# Reshaping a minibinder for an Amycolatopsis DUF4240 protein

The target is a DUF4240 domain-containing protein from Amycolatopsis, and the sequence shown may cover just one domain.

Target sequence: MREHQFWRLVTGRPVAEIGELLRGRSALDIIRFHHHFRRLHLRACRWDVWTAFGLVLGGAGAGQLRDGVSWLILRGRRAYHRALVNPDVLAEFRIDPLEITRSGDLAGLALRLLTPPGRGEVATACGEALAAVLGDAGPHGLPPGERPSLDADTLARCYPRLTARYGLVAEPITVLTAVRTSR

Starting binder, 66 residues: DDEEQEFLLDLRRKLEEAIRKLARRLARAARAVASGGGSSSTVDDLAIAIVIAARLRNAVIREIRR

Computed backbone of the complex, before any changes:
């Protein structure tokens, strides 16, 4: 699976539908899908993008902000790249916080498809081995660089459309922990 | 291309490491069963996990050779 096939697969689809389409694919193709997702997700994990989602969400922790990046990927290639150029363009979208939460299921999709259904030692052993193979092992880091200290005037200047739509949020990024979630 | 080959070689390496780790866990679980202190379902489960990982590793090797 090449990157353009990844974008064709994810654009405008709920995670459950993406999962059904991938279920018919080879295990190697599912891993290629995850490789594209992981690379794109890591690239968009930037302080400016996280701040923009923090304004949308009225303040958010790292888990919700990673879910926001997953939501952005599901908007498609054009929306993704526009937001990376200027995250204030998120003001153009109707963003439902519940849709952001559901979009977070994308991060664990490949692992769920590759891991046998059920419980006990099979699921645990396969899950741990496959997570290491997929590159999801260990804590998920913060965006590179220093966490910004943004006052209200700076937020309004850097995010004029988002602050006009969602208001000034005193602390857009509230809780910072290096936590990896597997769903 | 070169990017795809690097991805496949890295994936093969990760799968071989994962299989080695599972094989060590299987050996420990089998010894526990032989000593009367373990569960045969744990041994069976780890064997299934190894088969899954090995099938994927073999598919990656075939793709590298294309």
């Amino acid at each position: 699976m090449r990157e353009h096939q990844f974008w064709r697969l994810v654009t405008g689809r709920p995670v459950a539908e993406i999962g059904e389409l991938l279920r018919g694919r080879s295990a190697l193709d599912i891993i290629r899908f995850h490789h594209h997702f992981r690379r794109l997700h890591l690239r968009a994990c930037r302080w400016d993008v996280w701040t923009a989602f923090g304004l949308v969400l009225g303040g958010a922790g790292a888990g919700q902000l990673r879910d926001g990046v997953s939501w952005l990927i599901l908007r498609g290639r054009r929306a993704y790249h526009r937001a990376l150029v200027n995250p204030d363009v998120l003001a153009e979208f109707r963003i439902d916080p519940l849709e952001i939460t559901r979009s977070g299921d994308l991060a664990g999709l490949a692992l769920r498809l590759l891991t046998p259904p059920g419980r006990g030692e099979v699921a645990t052993a396969c899950g741990e081995a496959l997570a290491a193979v997929l590159g999801d092992a260990g804590p998920h880091g913060l965006p590179p660089g220093e966490r910004p200290s943004l006052d209200a005037d700076t937020l309004a200047r850097c995010y004029p459309r988002l602050t006009a739509r969602y208001g000034l949020v005193a602390e857009p990024i509230t809780v910072l922990t290096a936590v990896r979630t597997s769903r | 291309d070169d990017e795809e080959q690097e991805f496949l070689l890295d994936l093969r390496r990760k799968l071989e490491e994962a299989i080695r780790k599972l094989a060590r866990r299987l050996a420990r679980a089998a010894r526990a069963v032989a000593s009367g202190g373990g569960s045969s379902s744990t041994v069976d489960d780890l064997a299934i996990a190894i088969v899954i990982a090995a099938r994927l590793r073999n598919a990656v090797i075939r793709e590298i050779r294309r």

The target's site is mostly helical. One stretch presents Ala27, Leu28, Ile31, Arg32 and His35, another runs from Glu121 to Val133, and a loop contributes Pro116. The binder lays two helices against this surface.

All structures and binding effects described here are predicted by computation rather than measured in a laboratory. Each candidate makes one replacement in the template, meaning the best design so far.

## L22E

Would the L22E candidate outcompete the template for the target?

Result: No, it is predicted to lose by a wide margin. Leu22, in the binder's first helix, rests against target Ala125. With glutamate, the binder cannot be placed reliably, so its new contacts are unknown. A negative charge is probably costly beside this small nonpolar side chain and the nearby target glutamates.

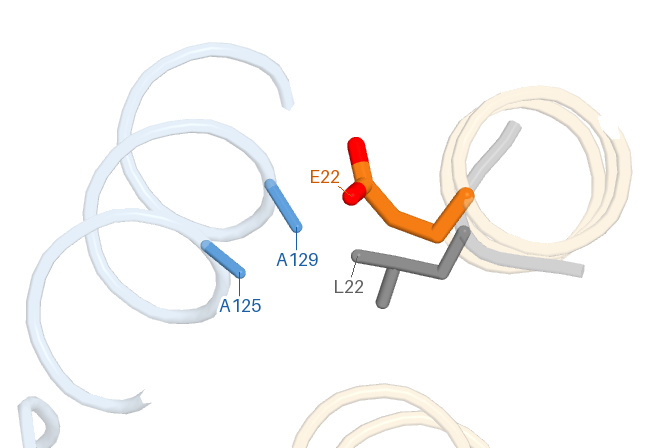
L22E near target Ala125 and Ala129, with the old side chain gray, the new one orange and target residues blue. Only one of the repeated predictions is pictured each time, with dashes for its possible hydrogen bonds; the text counts only contacts that most of the models share.

## I52W

Would I52W compromise the binder's hold on the target?

Result: Unlikely; the predicted hold stays about the same. Ile52, in the binder's second helix, only grazes target Pro116 and Cys126. Tryptophan reaches target Leu130, but this added nonpolar contact brings no clear benefit, and isoleucine stays.

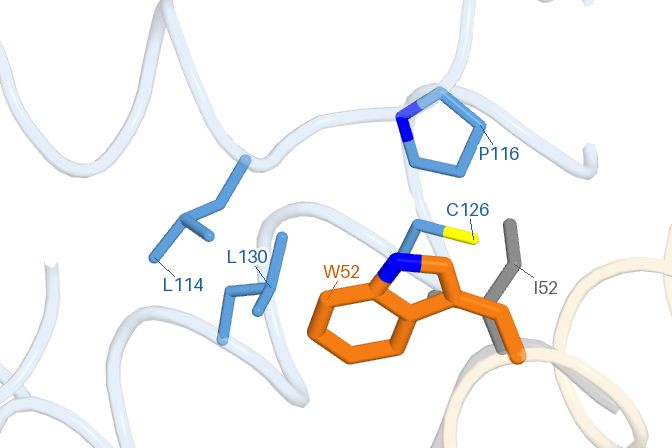
I52W with target Leu114, Pro116, Cys126 and Leu130.

## E63R

What does E63R do to the strength of the complex?

Result: It is predicted to weaken it. Glu63, in the binder's second helix, lies against target Leu28 and forms a salt bridge with target Arg32. Arginine keeps the leucine contact but cannot pair with another positive residue, so the lost bridge is the likely cause.

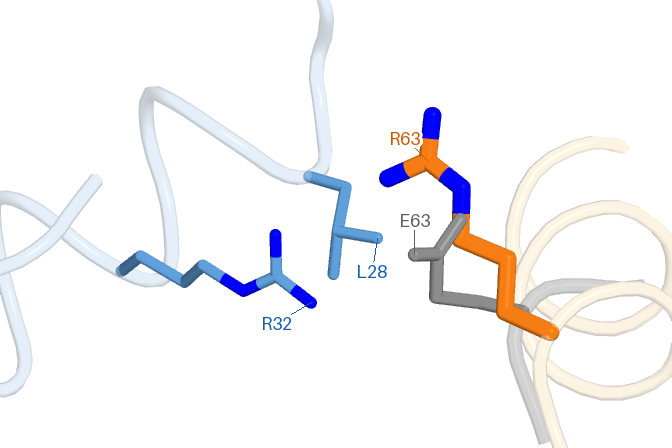
E63R with target Leu28 and Arg32.

## I52K

If the I52K candidate were made, would it lose grip on the target?

Result: No, its grip is expected to tighten, and it becomes the template. Where isoleucine brushes target Pro116 and Cys126, lysine finds no lasting partner. Elsewhere, binder Leu46 gains target Val122 and binder Leu56 gains target Leu28, while binder Leu8, Ala18 and Asp45 lose target Leu28, Ala129 and Glu121, respectively. These mixed shifts do not clearly explain the gain.

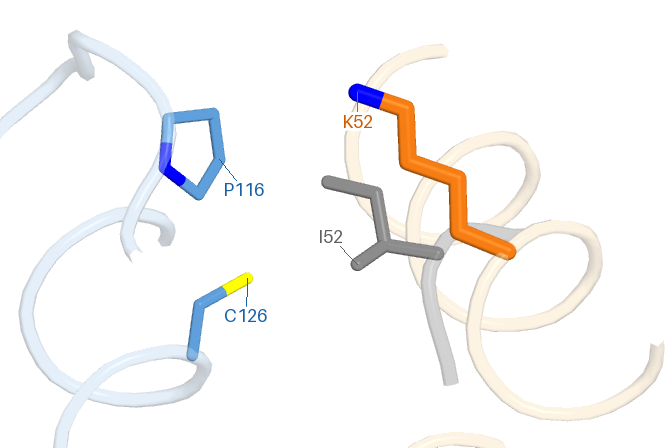
I52K with target Pro116 and Cys126.

## L11F

Following L11F, how does binding compare with the template's?

Result: Predicted binding is far worse. Leu11, in the binder's first helix, sits against target Ile31, and phenylalanine touches both Ile31 and Val133. Although some contacts form elsewhere, binder Phe7 loses target Arg32 and binder Leu15 loses target Val133. The larger ring may unsettle these neighbours, each a helical turn away.

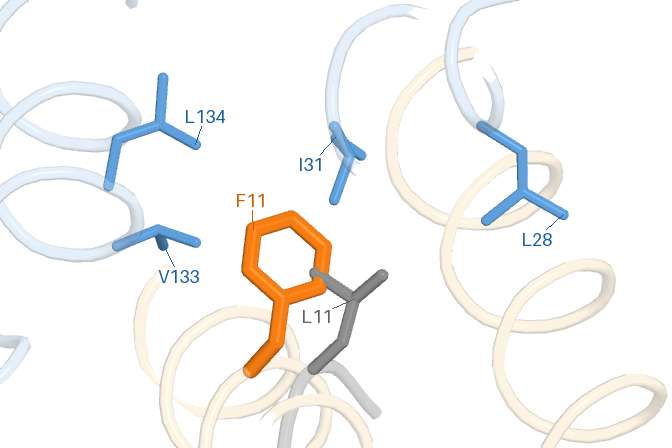
L11F with target Leu28, Ile31, Val133 and Leu134.

## L15F

Would the L15F candidate outcompete the template?

Result: Plausibly not; they are predicted to be evenly matched. Binder Leu15 meets target Val133, and phenylalanine extends that contact to Ile31 and Leu130. Among other shifts, binder Phe7, Arg25 and Leu46 lose their packing against target Ile31, Ala125 and Val122, respectively. Gains and losses may cancel, and leucine stays.

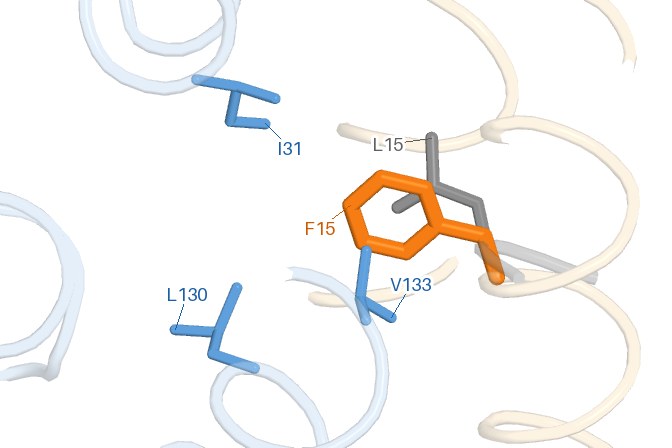
L15F with target Ile31, Leu130 and Val133.

## L56Q

Would L56Q compromise the binder's hold on the target?

Result: Yes, the modelled hold suffers badly. In this template, Leu56 of the binder's second helix nestles against target Ala27 and Leu28, whereas glutamine hardly reaches either. Its polar amide is probably a poor substitute for hydrocarbon against side chains that offer no hydrogen bonds.

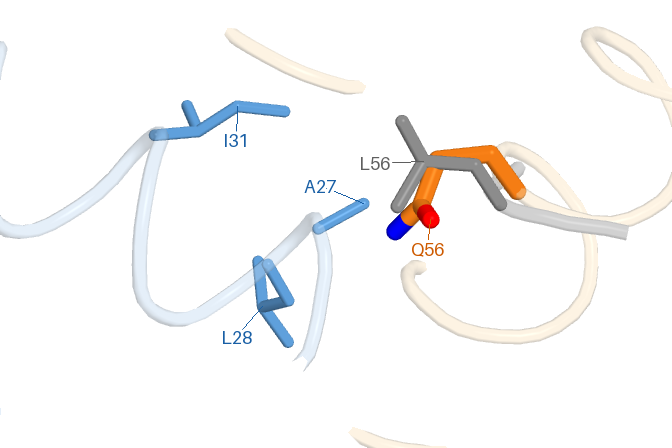
L56Q with target Ala27, Leu28 and Ile31.

## L56F

What does L56F do to the strength of the complex?

Result: Nothing notable is predicted, so leucine stays. Phenylalanine keeps the contacts with target Ala27 and Leu28 and adds Ile31, while binder Ala18 regains target Ala129. Taken with L56Q, this suggests that the position needs nonpolar packing but gains little from extra bulk.

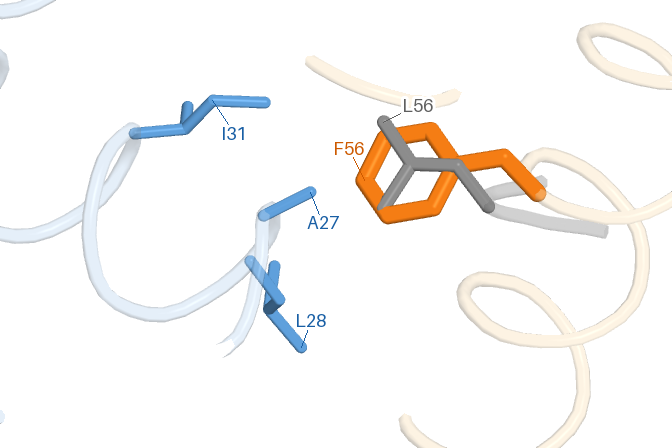
L56F with target Ala27, Leu28 and Ile31.

## E6R

If the E6R candidate were made, would it lose grip on the target?

Result: No, its computed grip is about the same, and the template stands. Neither glutamate nor arginine at this first-helix position keeps in contact with the target, which probably explains why reversing the charge matters so little.

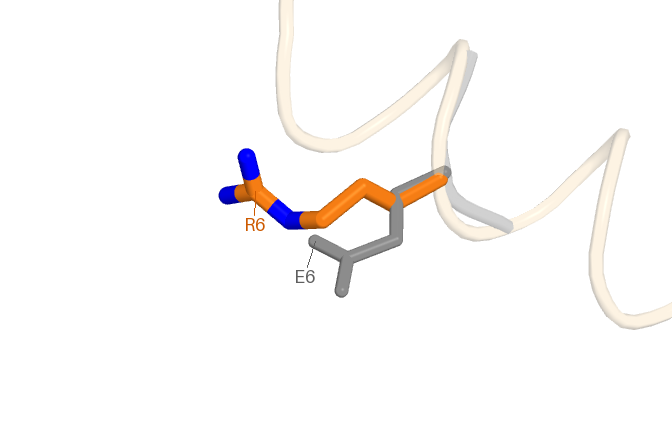
E6R, with no target residue close enough to draw.

## L22I

Following L22I, how does binding compare with the template's?

Result: It is predicted to be worse. In this template, binder Leu22 only skims target Ala125 and Ala129, and isoleucine settles more fully against Ala129, so the contacts do not explain the loss. One possibility is that isoleucine, which branches next to the backbone, suits the helix less well.

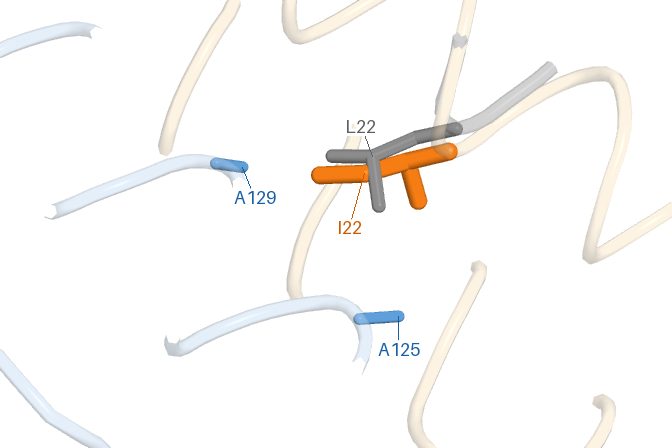
L22I with target Ala125 and Ala129.

## A27G

Would the A27G candidate outcompete the template?

Result: Plausibly not; the prediction puts them level, and alanine stays. The binder's own Ala27, in its first helix, has no persistent target contact, and neither does glycine. Glycine tends to destabilize helices, but it appears tolerated here.

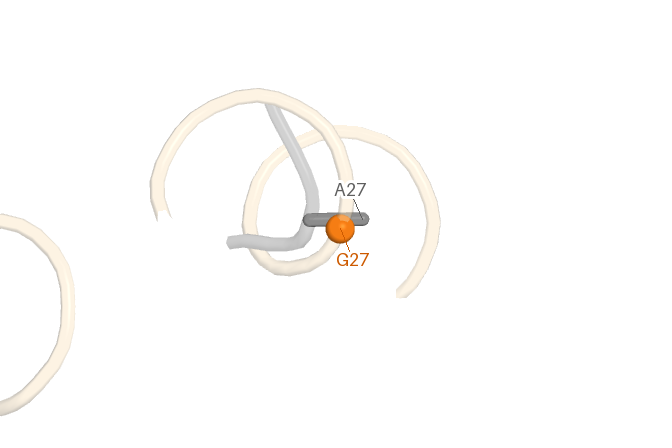
A27G in the binder, with no target residue near enough to show.

## V60I

Would V60I compromise the binder's hold on the target?

Result: Yes, the hold is expected to weaken. Val60, in the binder's second helix, makes only glancing contact with target Leu28, and so does isoleucine. The extra carbon adds no evident packing, and the contacts leave the loss unexplained.

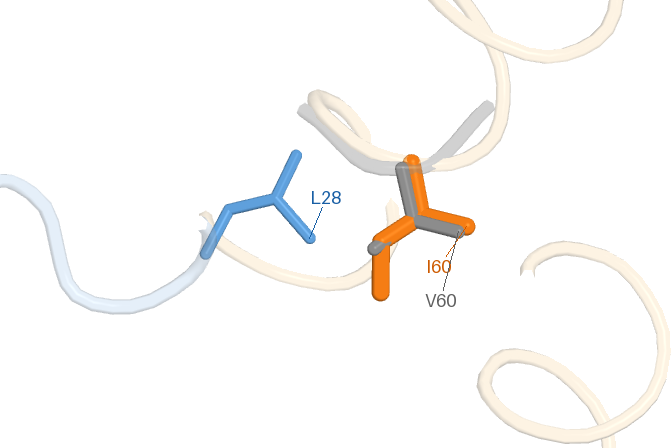
V60I with target Leu28.

## A53M

What does A53M do to the strength of the complex?

Result: It is predicted to strengthen it, and Met53 joins Lys52 in the template. Ala53, in the binder's second helix, has no stable target contact, whereas methionine reaches target Cys126, Ala129 and Leu130. Its long, flexible side chain plausibly fills a nonpolar space that alanine leaves empty.

Nearby, binder Asp45, Ile48 and Lys52 gain contacts with target Glu121, Val122 and Pro116, respectively. Binder Arg25, Leu46 and Leu56 give up packing against target Ala125, Val122 and Leu28, so the benefit may also involve a wider resettling.

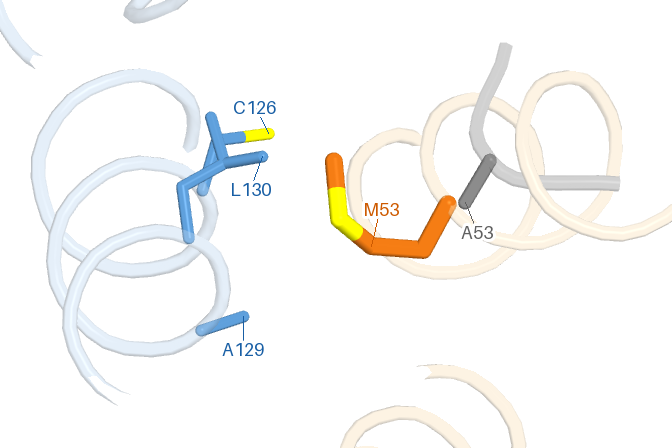
A53M with target Cys126, Ala129 and Leu130.

## E4F

If the E4F candidate were made, would it lose grip on the target?

Result: Yes, its predicted grip loosens greatly. Glu4, early in the binder's first helix, forms a salt bridge with target Arg32. Phenylalanine lies against target Arg32 and His35 but offers no charge, and binder Phe7 loses its own contact with Arg32. New contacts from binder Glu3 to target Arg39 and from binder Leu11 to target Val133 apparently cannot compensate.

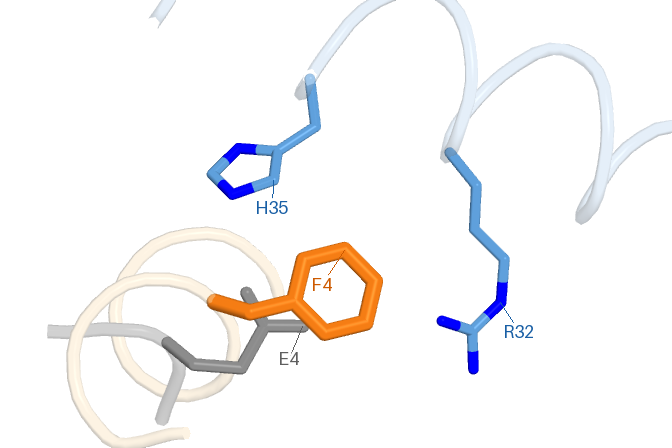
E4F with target Arg32 and His35, the old binder laid onto the new pose.

## A49L

Following A49L, how does binding compare with the template's?

Result: Modelled binding is comparable, and alanine stays. Ala49, in the binder's second helix, lightly touches target Ala125 and Cys126. Leucine presses against Cys126, and binder Arg25 and Leu56 regain target Ala125 and Leu28. However, the contacts that binder Asp45, Ile48 and Lys52 gain with A53M disappear, suggesting an even trade.

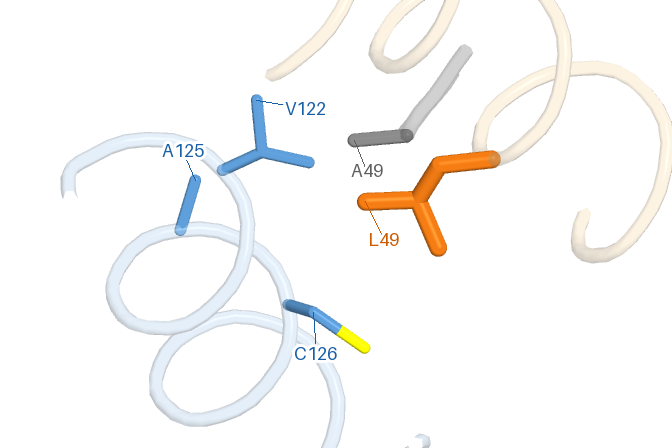
A49L with target Val122, Ala125 and Cys126.

## E4D

Would the E4D candidate outcompete the template?

Result: Plausibly not; their predicted binding is similar, and glutamate stays. Aspartate is one carbon shorter but still forms the salt bridge with target Arg32. Set beside E4F, this suggests that negative charge matters more here than exact length.

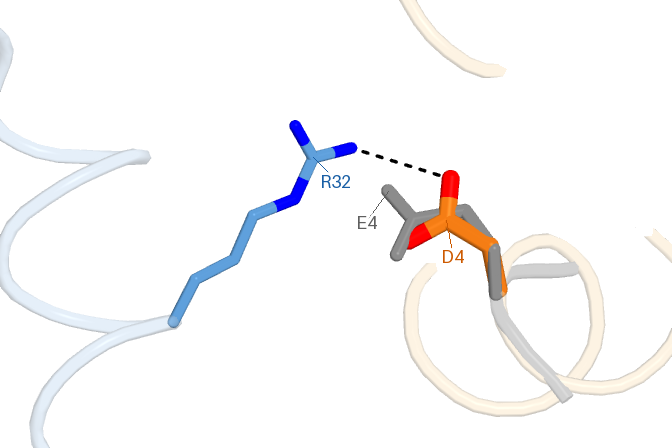
E4D with target Arg32.

## What this target wants from a binder

The best design carries I52K and A53M. It is predicted to bind far better than the starting design, and its interface is modelled with confidence.

Final sequence: DDEEQEFLLDLRRKLEEAIRKLARRLARAARAVASGGGSSSTVDDLAIAIVKMARLRNAVIREIRR

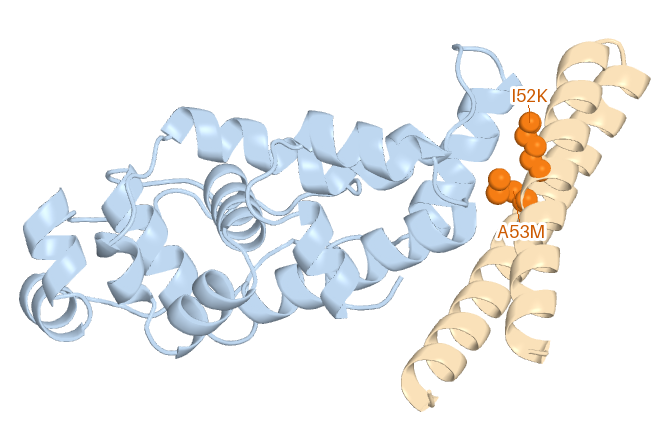
The final complex, with the target pale blue, the binder pale orange and the I52K and A53M side chains as orange spheres.

The predictions favor a nonpolar centre with complementary charges at either end. At one end, binder positions 4 and 63 need acidic side chains to pair with target Arg32, and either glutamate or aspartate serves at 4. At the other, binder Arg25 bridges target Glu121 and Glu128, although no candidate tests its importance.

In between, binder Phe7, Leu8, Leu11 and Leu56 cover the target patch around Leu28 and Ile31, while binder Lys14, Leu15 and Ala18 meet target Val133 or Ala129. Methionine is favored over alanine at 53, where it reaches target Cys126, Ala129 and Leu130. Lysine is favored at 52 and ends up lying along target Pro116, Val122 and Cys126, though its predicted benefit appears before those contacts do. Leucine is the best residue tried at 11 and 22, valine is preferred to isoleucine at 60, and position 56 accepts leucine or phenylalanine.

The predictions argue against breaking either salt bridge to target Arg32, and against an acid at binder position 22, a polar amide at 56 or an aromatic ring at 11. Added contact alone is an unreliable guide, since larger nonpolar side chains at 15, 49, 52 and 56 all make new packing contacts without improving predicted binding.